Fitting a Minibinder to a Glyoxalase Family Protein

A tryptophan lies on one of this target's strands, beside a phenylalanine and a run of leucines, in a greasy surface bordered by polar residues. The target is a glyoxalase/bleomycin resistance/extradiol dioxygenase family protein from a Gammaproteobacteria bacterium. All structures and binding outcomes here are computed, not measured.

The target's sequence is MRLQLALNVADLDQAVAYYGGILGAPVNRREPGYANFVIDEPALKLVLFENASEERLNHVGFEVFSDAQVDSAGNRLAEAGLDHEAQNEETCCYAKQNKVVSFDPQGLMWEWYRVIEDSPSFFAEPEGAEPVGCCAGQCSA

The 68-residue binder starts as GFHLPFKGKLSREKFLEELRALRRMFAKFAAEDDDDDDEDGFSPKDFARRVAALDFFINLLEKNFKNN

In silico complex, binder last:
């Protein structure tokens, strides 16, 4: 698994240049309003969302590589008596994912997620439907 | 050096403090007595790896902020 840090940035081009420069790494994936970097050593995923938020951290969490690791996160939250939400085969951030989401006492979103496959769209189709679940630091009805 | 895309020393310090708070929490979990036979990725050794990832990123930011 790898640590995910997801950031809000005002200018995606500038942020990609900045973070690519300090990491010494090429952007891993870039889409409208979205980019990420993946470092294998140490295991880190940096995600950038272009928006007007004044908060730098959008959300944090862990990219995991098995459904057992997603289930384990849910079990640990349940054992601790913490509210959490599981989402299965939901598309967010240009990827179909299985995940568990929880909010810390300060309102910061935490996610434990496995990417099933890349998506050409930020949200799943069908067209015109409201997004379901938690995505990019926010939850929808 | 690269210029961070938000202004002001306060915004930089707020970001670093958020990352340091995460690091402190992971370091507490990494220091726990273990029963660390967990293969699920949530053992103290797994949190020590997350501390290392945070330290890597924090150090890069600190070096860049000092130079700009």
């Amino acid at each position: 698994m790898r640590l995910q840090l997801a950031l809000n940035v005002a200018d995606l081009d500038q942020a990609v240049a900045y973070y690519g420069g300090i990491l010494g790494a090429p952007v891993n994936r870039r889409e409208p309003g979205y980019a990420n970097f993946v470092i294998d050593e140490p295991a880190l995923k940096l995600v950038l969302f272009e928006n007007a938020s004044e908060e730098r951290l959008n959300h944090v969490g862990f990219e995991v590589f098995s459904d057992a690791q997603v289930d384990s996160a849910g079990n640990r939250l349940a054992e601790a008596g913490l509210d959490h939400e599981a989402q299965n085969e939901e598309t967010c951030c240009y990827a179909k994912q299985n995940k568990v989401v929880s909010f810390d006492p300060q309102g910061l979103m935490w996610e434990w997620y496995r990417v099933i496959e890349d998506s050409p769209s930020f949200f799943a189709e069908p067209e015109g439907a409201e997004p379901v679940g938690c995505c990019a630091g926010q939850c929808s009805a | 050096g690269f210029h961070l895309p938000f202004k002001g020393k306060l915004s930089r310090e707020k970001f670093l403090e958020e990352l340091r708070a995460l690091r402190r929490m992971f370091a507490k979990f990494a220091a726990e007595d273990d029963d660390d036979d967990d293969e699920d990725g949530f053992s103290p050794k797994d949190f020590a790896r997350r501390v290392a990832a945070l330290d890597f990123f924090i150090n890069l930011l600190e070096k860049n902020f000092k130079n700009n």

The binder lays two helices against the site, with loops reaching its edges. Each step edits the baseline, meaning the best binder so far.

Does F26L/A53F undermine what the baseline already does well? Yes, predicted binding falls sharply. The binder's F26, in the first helix, lies against the target's L3, F62 and W110, while its A53, in the second, meets the target's L3 and P42. The edited binder has no reliable placement, so contacts cannot assign blame, though a ring may be too bulky for the alanine's space.

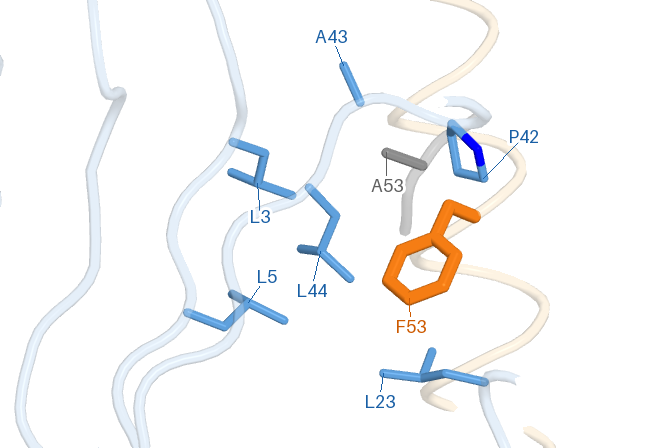
A53F near the target's L3, P42 and L44, with the old side chain gray, the new one orange and target residues blue. Here and below, any dashes link polar atoms that lie close in one sampled model; some don't hold up in repeat predictions, and the text doesn't count them.

What is the verdict on F2V/F42W? Detrimental, by prediction. Both edits are in loops. Valine keeps the target's Y18 but loses G21, and tryptophan gives up the target's M1 and S72 while gaining L77. The salt bridge from the binder's K14 to the target's E55 also disappears. Either edit could be responsible, and neither is kept.

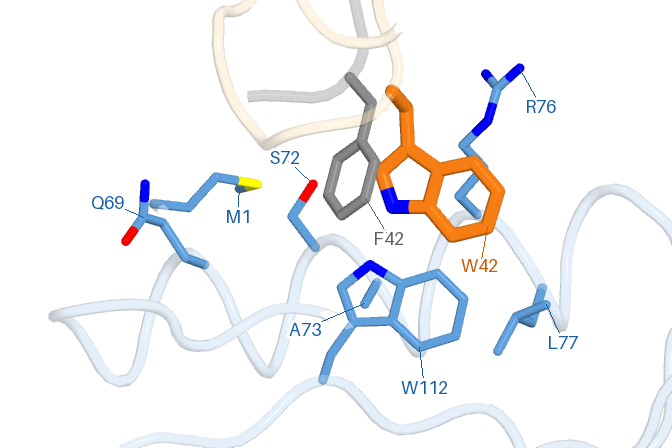
F42W near the target's A73, R76, L77 and W112.

What does F2L/F15M do to binding? The model predicts a large reduction. The binder's F2 rests on the target's Y18 and G21, and its F15, in the first helix, on L7 and R56. Replacing both flat rings with flexible chains may loosen this end of the interface, but no trustworthy pose remains to inspect.

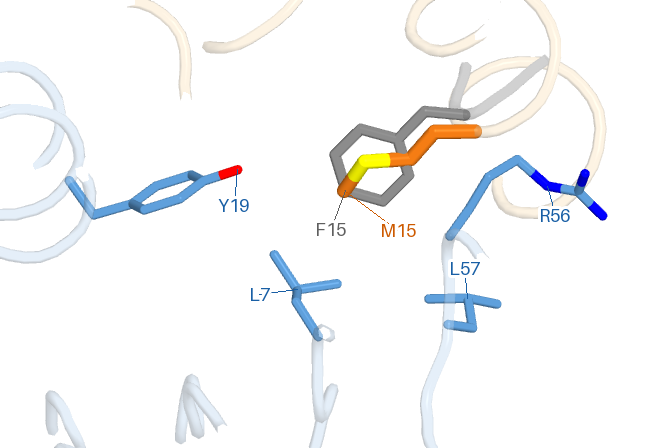
F15M near the target's L7, Y19 and R56.

Is it true that K14Q/E18D would impair recognition? True, and severely so in the prediction. In the baseline's first helix, K14 pairs with the target's E55, while E18 sits near that same acid and touches the target's L57. Removing the positive charge while keeping a negative one could leave repulsion unbalanced, and aspartate suits helices poorly. With the new pose uncertain, these remain inferences.

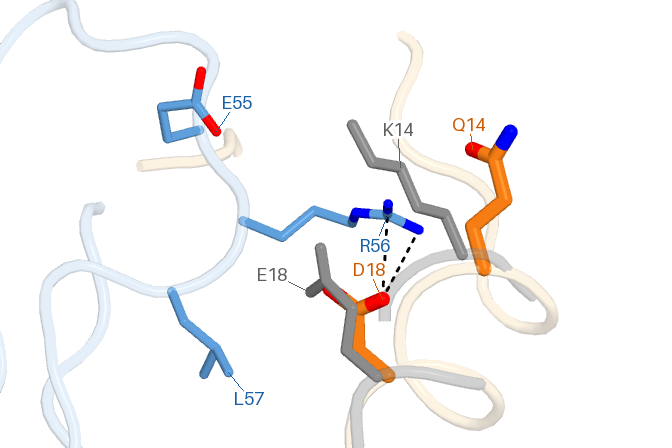
K14Q/E18D near the target's E55, R56 and L57.

True or false, does L22I/R50F change binding very little? False, since predicted binding improves. In the second helix, the binder's R50 touches only the target's F62, whereas F50 covers M1, L3 and F62. In the first helix, isoleucine keeps the target's W110 but loses V60. An uncharged ring on a greasy patch is the appealing explanation, although the edits are not tested apart. The pair enters the baseline.

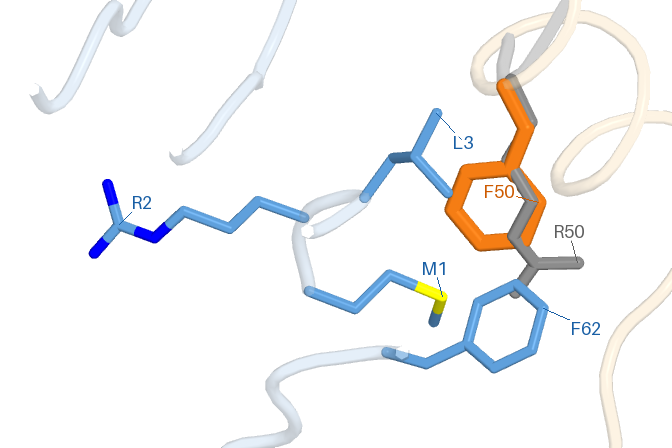
R50F near the target's M1, L3 and F62.

Does F26M/A52G erode the baseline's hold on the target? No, it is predicted to keep pace. Methionine still reaches the target's L3 and F62, though it loses W110, so a flexible nonpolar chain seems an adequate substitute for the ring. The binder's A52 only grazes the target's P42, leaving glycine little contact to lose. The baseline stays.

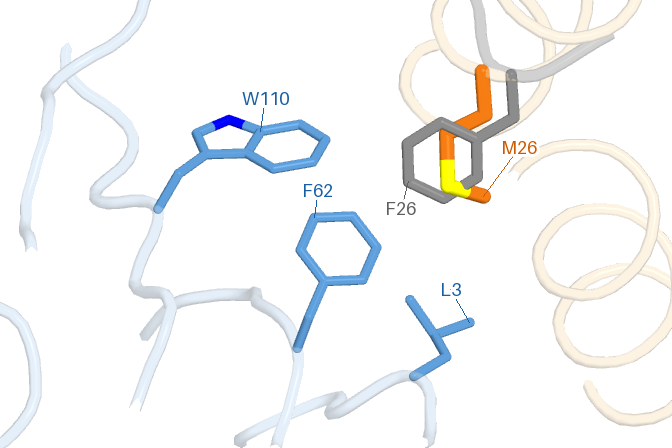
F26M near the target's L3, F62 and W110.

How should we judge F2L alone? Neutral, according to the model. The binder's ring rests on the target's Y18 and leucine merely brushes it, so this contact appears dispensable. That casts suspicion on F15M in the earlier collapse, although the baseline has changed since. The edit is not kept.

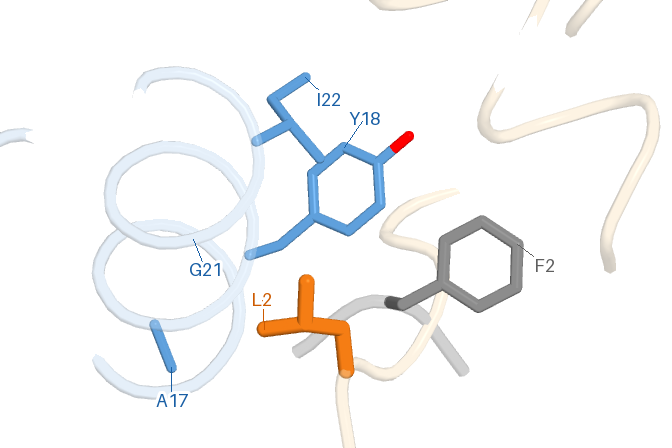
F2L near the target's A17 and Y18, with the old binder laid onto the new pose.

What is the binding outcome of F15Y/F42M? No meaningful shift is predicted. Tyrosine preserves the ring's contacts with the target's L7 and R56 and adds a hydrogen bond to Y19. Methionine keeps the target's M1, F62 and W112, trading V64 for R76. An extra hydrogen bond need not pay, since polar groups give up water to form it. The baseline is unchanged.

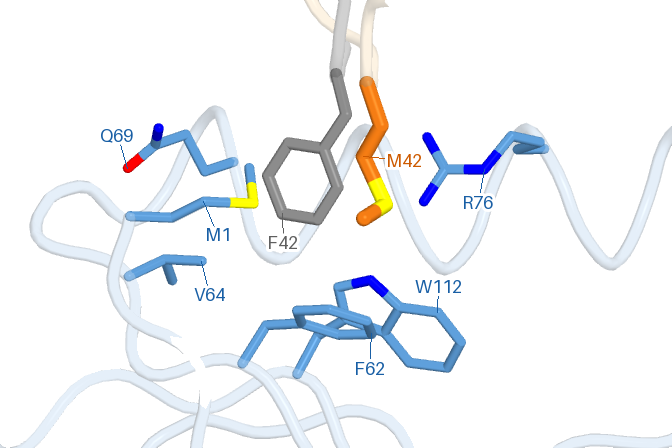
F42M near the target's M1, F62, R76 and W112.

Would F50Y/F57S impair recognition of the target? It would, with a steep predicted loss and no dependable pose. The binder's F50 covers the target's M1, L3 and F62, and its F57, further along the second helix, nestles among the target's L5, Y19, L44 and L46. Small, polar serine would probably leave that hydrophobic space unfilled, though the tyrosine could also contribute.

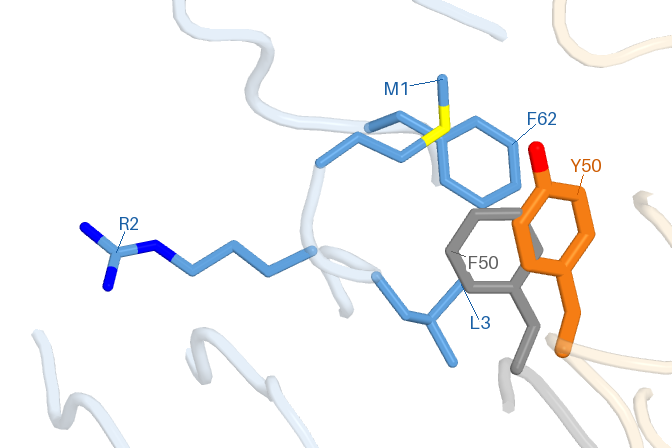
F50Y near the target's M1, L3 and F62.

Is it true or false that F2L/F42P makes little difference? True, as modelled. Leucine again just skims the target's Y18. Proline keeps the target's M1 and touches R76, but loses F62, V64 and W112. Meanwhile the binder's N64 regains a hydrogen bond to the target's Y18, which may offset some of the loss. The loop apparently manages without its ring, and the baseline stands.

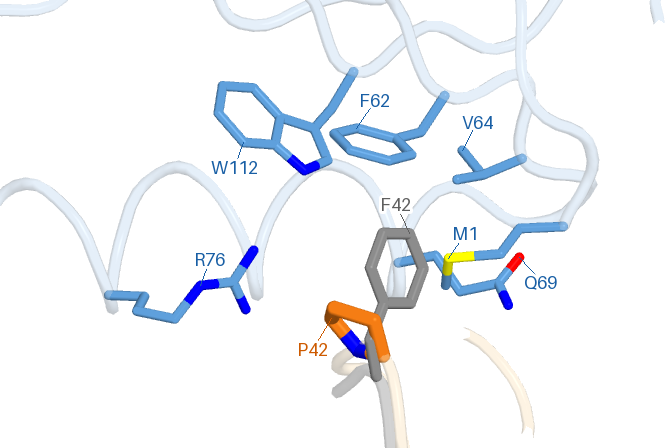
F42P near the target's M1, F62 and R76.

Does F50Y/L60Q undercut the baseline? No, predicted binding holds level. Tyrosine keeps only the target's F62. The binder's L60, in the second helix, touches the target's I22 and L23, while glutamine lets go of L23 and hydrogen bonds to the backbone of that I22. Neither edit is adopted, but tyrosine being tolerated here points to F57S as the likelier cause of the earlier loss.

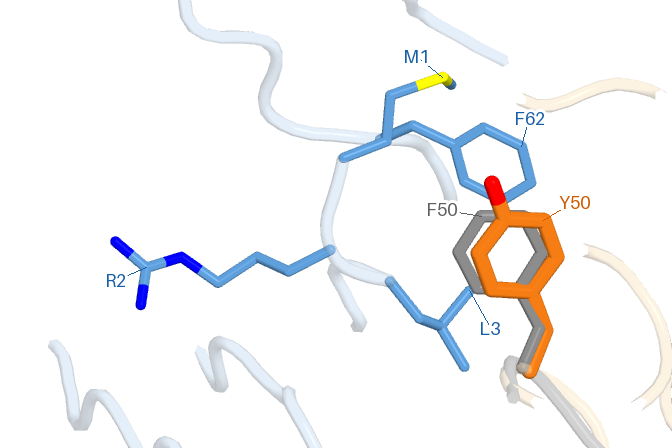
F50Y beside the target's F62, with M1, R2 and L3 also drawn.

What is the verdict on E39P? Beneficial, in the prediction. This binder position lies in the acidic loop between the helices and has no lasting target contact before or after, so contacts do not explain the gain. Proline might stiffen the loop, or losing a charge might ease repulsion within it. E39P is carried forward.

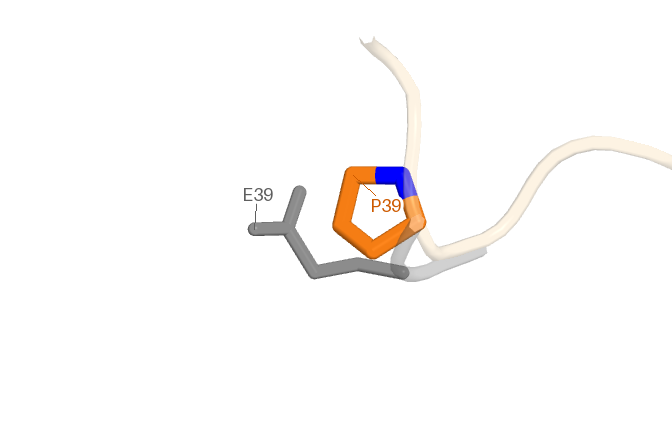
E39P, with no target residue close enough to be drawn.

How does binding respond to L4S/S11E? An improvement is predicted. In the binder's opening loop, L4 leans on the target's Y18, whereas S4 makes a backbone hydrogen bond to Q14. In the first helix, the binder's S11 has no stable partner, but E11 forms a salt bridge with the target's R56. The binder's F6 also gains the target's Y18. Both edits plausibly suit this polar border, and they join the baseline with the credit undivided.

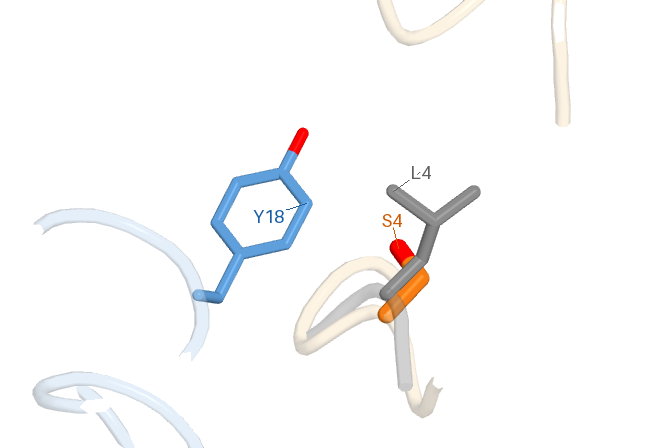
L4S near the target's Y18.

Is it fair to say that F6W/L19F would impair recognition? Yes, predicted recognition suffers. In the opening loop, tryptophan keeps the target's R56 and exchanges packing against Y18 for a hydrogen bond. In the first helix, phenylalanine keeps the target's L5 and adds L57. However, the binder's S4 loses its bond to the target's Q14, and its K14 loses the bridge to E55. The larger side chains may nudge their neighbors out of place, and both are dropped.

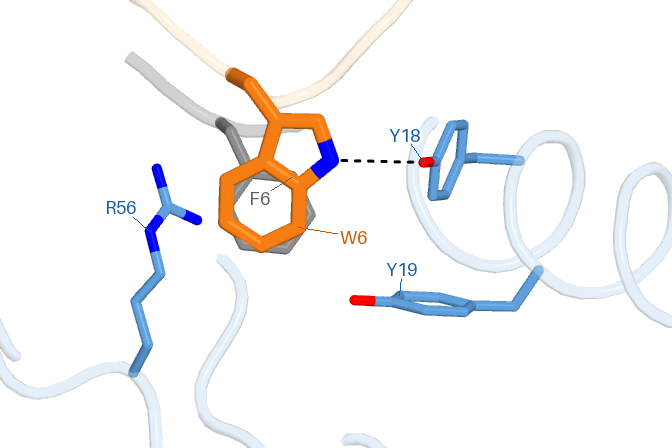
F6W near the target's Y18, Y19 and R56.

True or false, does F26K/L54I leave binding much the same? False, as modelled binding deteriorates. Lysine retains none of the ring's steady contacts with the target's L3, F62 and W110. Isoleucine, in the second helix, touches the target's L3 and L5 just as leucine does. A charge facing a hydrophobic patch is the likelier problem, though it is not isolated. The baseline remains.

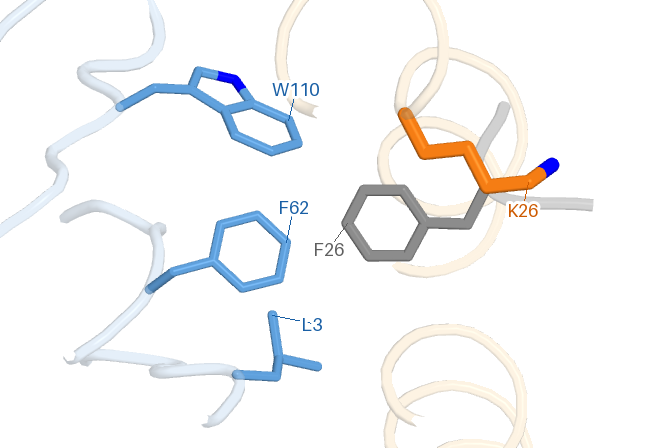
F26K near the target's L3, F62 and W110.

Does F26L/L60H compromise what the baseline does well? No, the prediction is about even, so the baseline is retained. Leucine holds the target's F62 and W110 while losing L3, and histidine keeps the target's I22 while losing L23. Like methionine, leucine seems to supply enough nonpolar surface at binder position 26. This suggests that A53F drove the first step's loss, albeit on a different baseline.

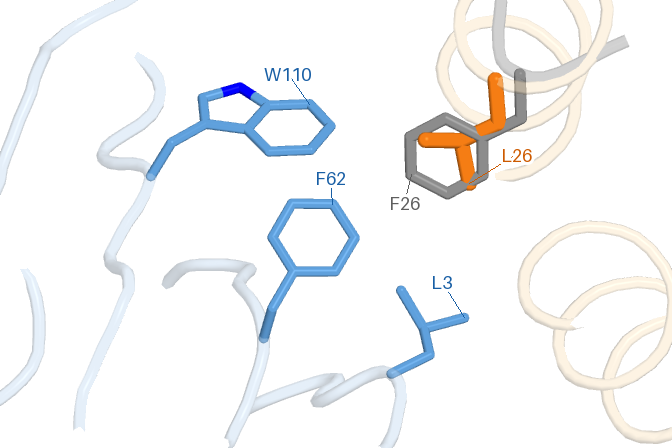
F26L near the target's L3, F62 and W110.

The best design carries L4S/S11E/L22I/E39P/R50F. It is predicted to bind far better than the start, with a confidently modelled interface, and its sequence is GFHSPFKGKLEREKFLEELRAIRRMFAKFAAEDDDDDDPDGFSPKDFARFVAALDFFINLLEKNFKNN

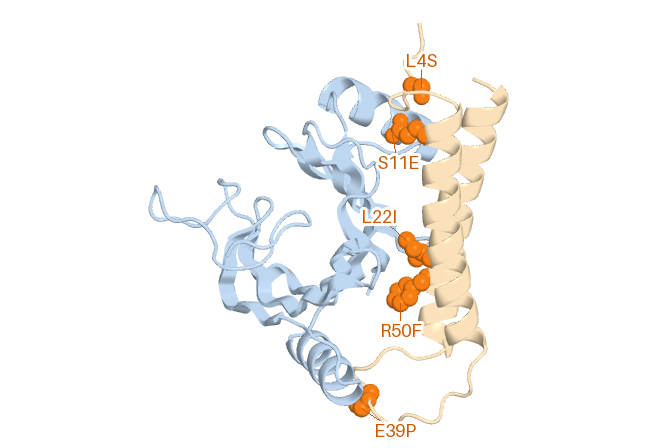
The final complex, with the target pale blue, the binder pale orange and side chains that differ from the start as orange spheres.

What, then, does this target want? The predictions favor nonpolar cover for its strands. The binder's F57 sits among the target's L5, Y19 and L46, with binder residues L19 and L54 also on L5. A ring at binder position 50 covers the target's M1, L3 and F62, and the binder's I22, M25 and F26 meet W110. Binder position 26 accepts phenylalanine, methionine or leucine, position 15 appears to prefer phenylalanine or tyrosine, and position 53 probably needs to stay small.

At the border, the predictions favor complementary polar groups, with the binder's E11 facing the target's R56, its K14 facing E55 and its S4 backbone meeting Q14. They also favor proline at binder position 39, while positions 2, 42 and 60 allow some variety.

The edits to be wary of are a charge at binder position 26, a small polar residue at 57, removal of the lysine at 14, and extra bulk at 6, 19, 42 or 53. Each comes from a paired edit, so these are inferences about what the predictions disfavor.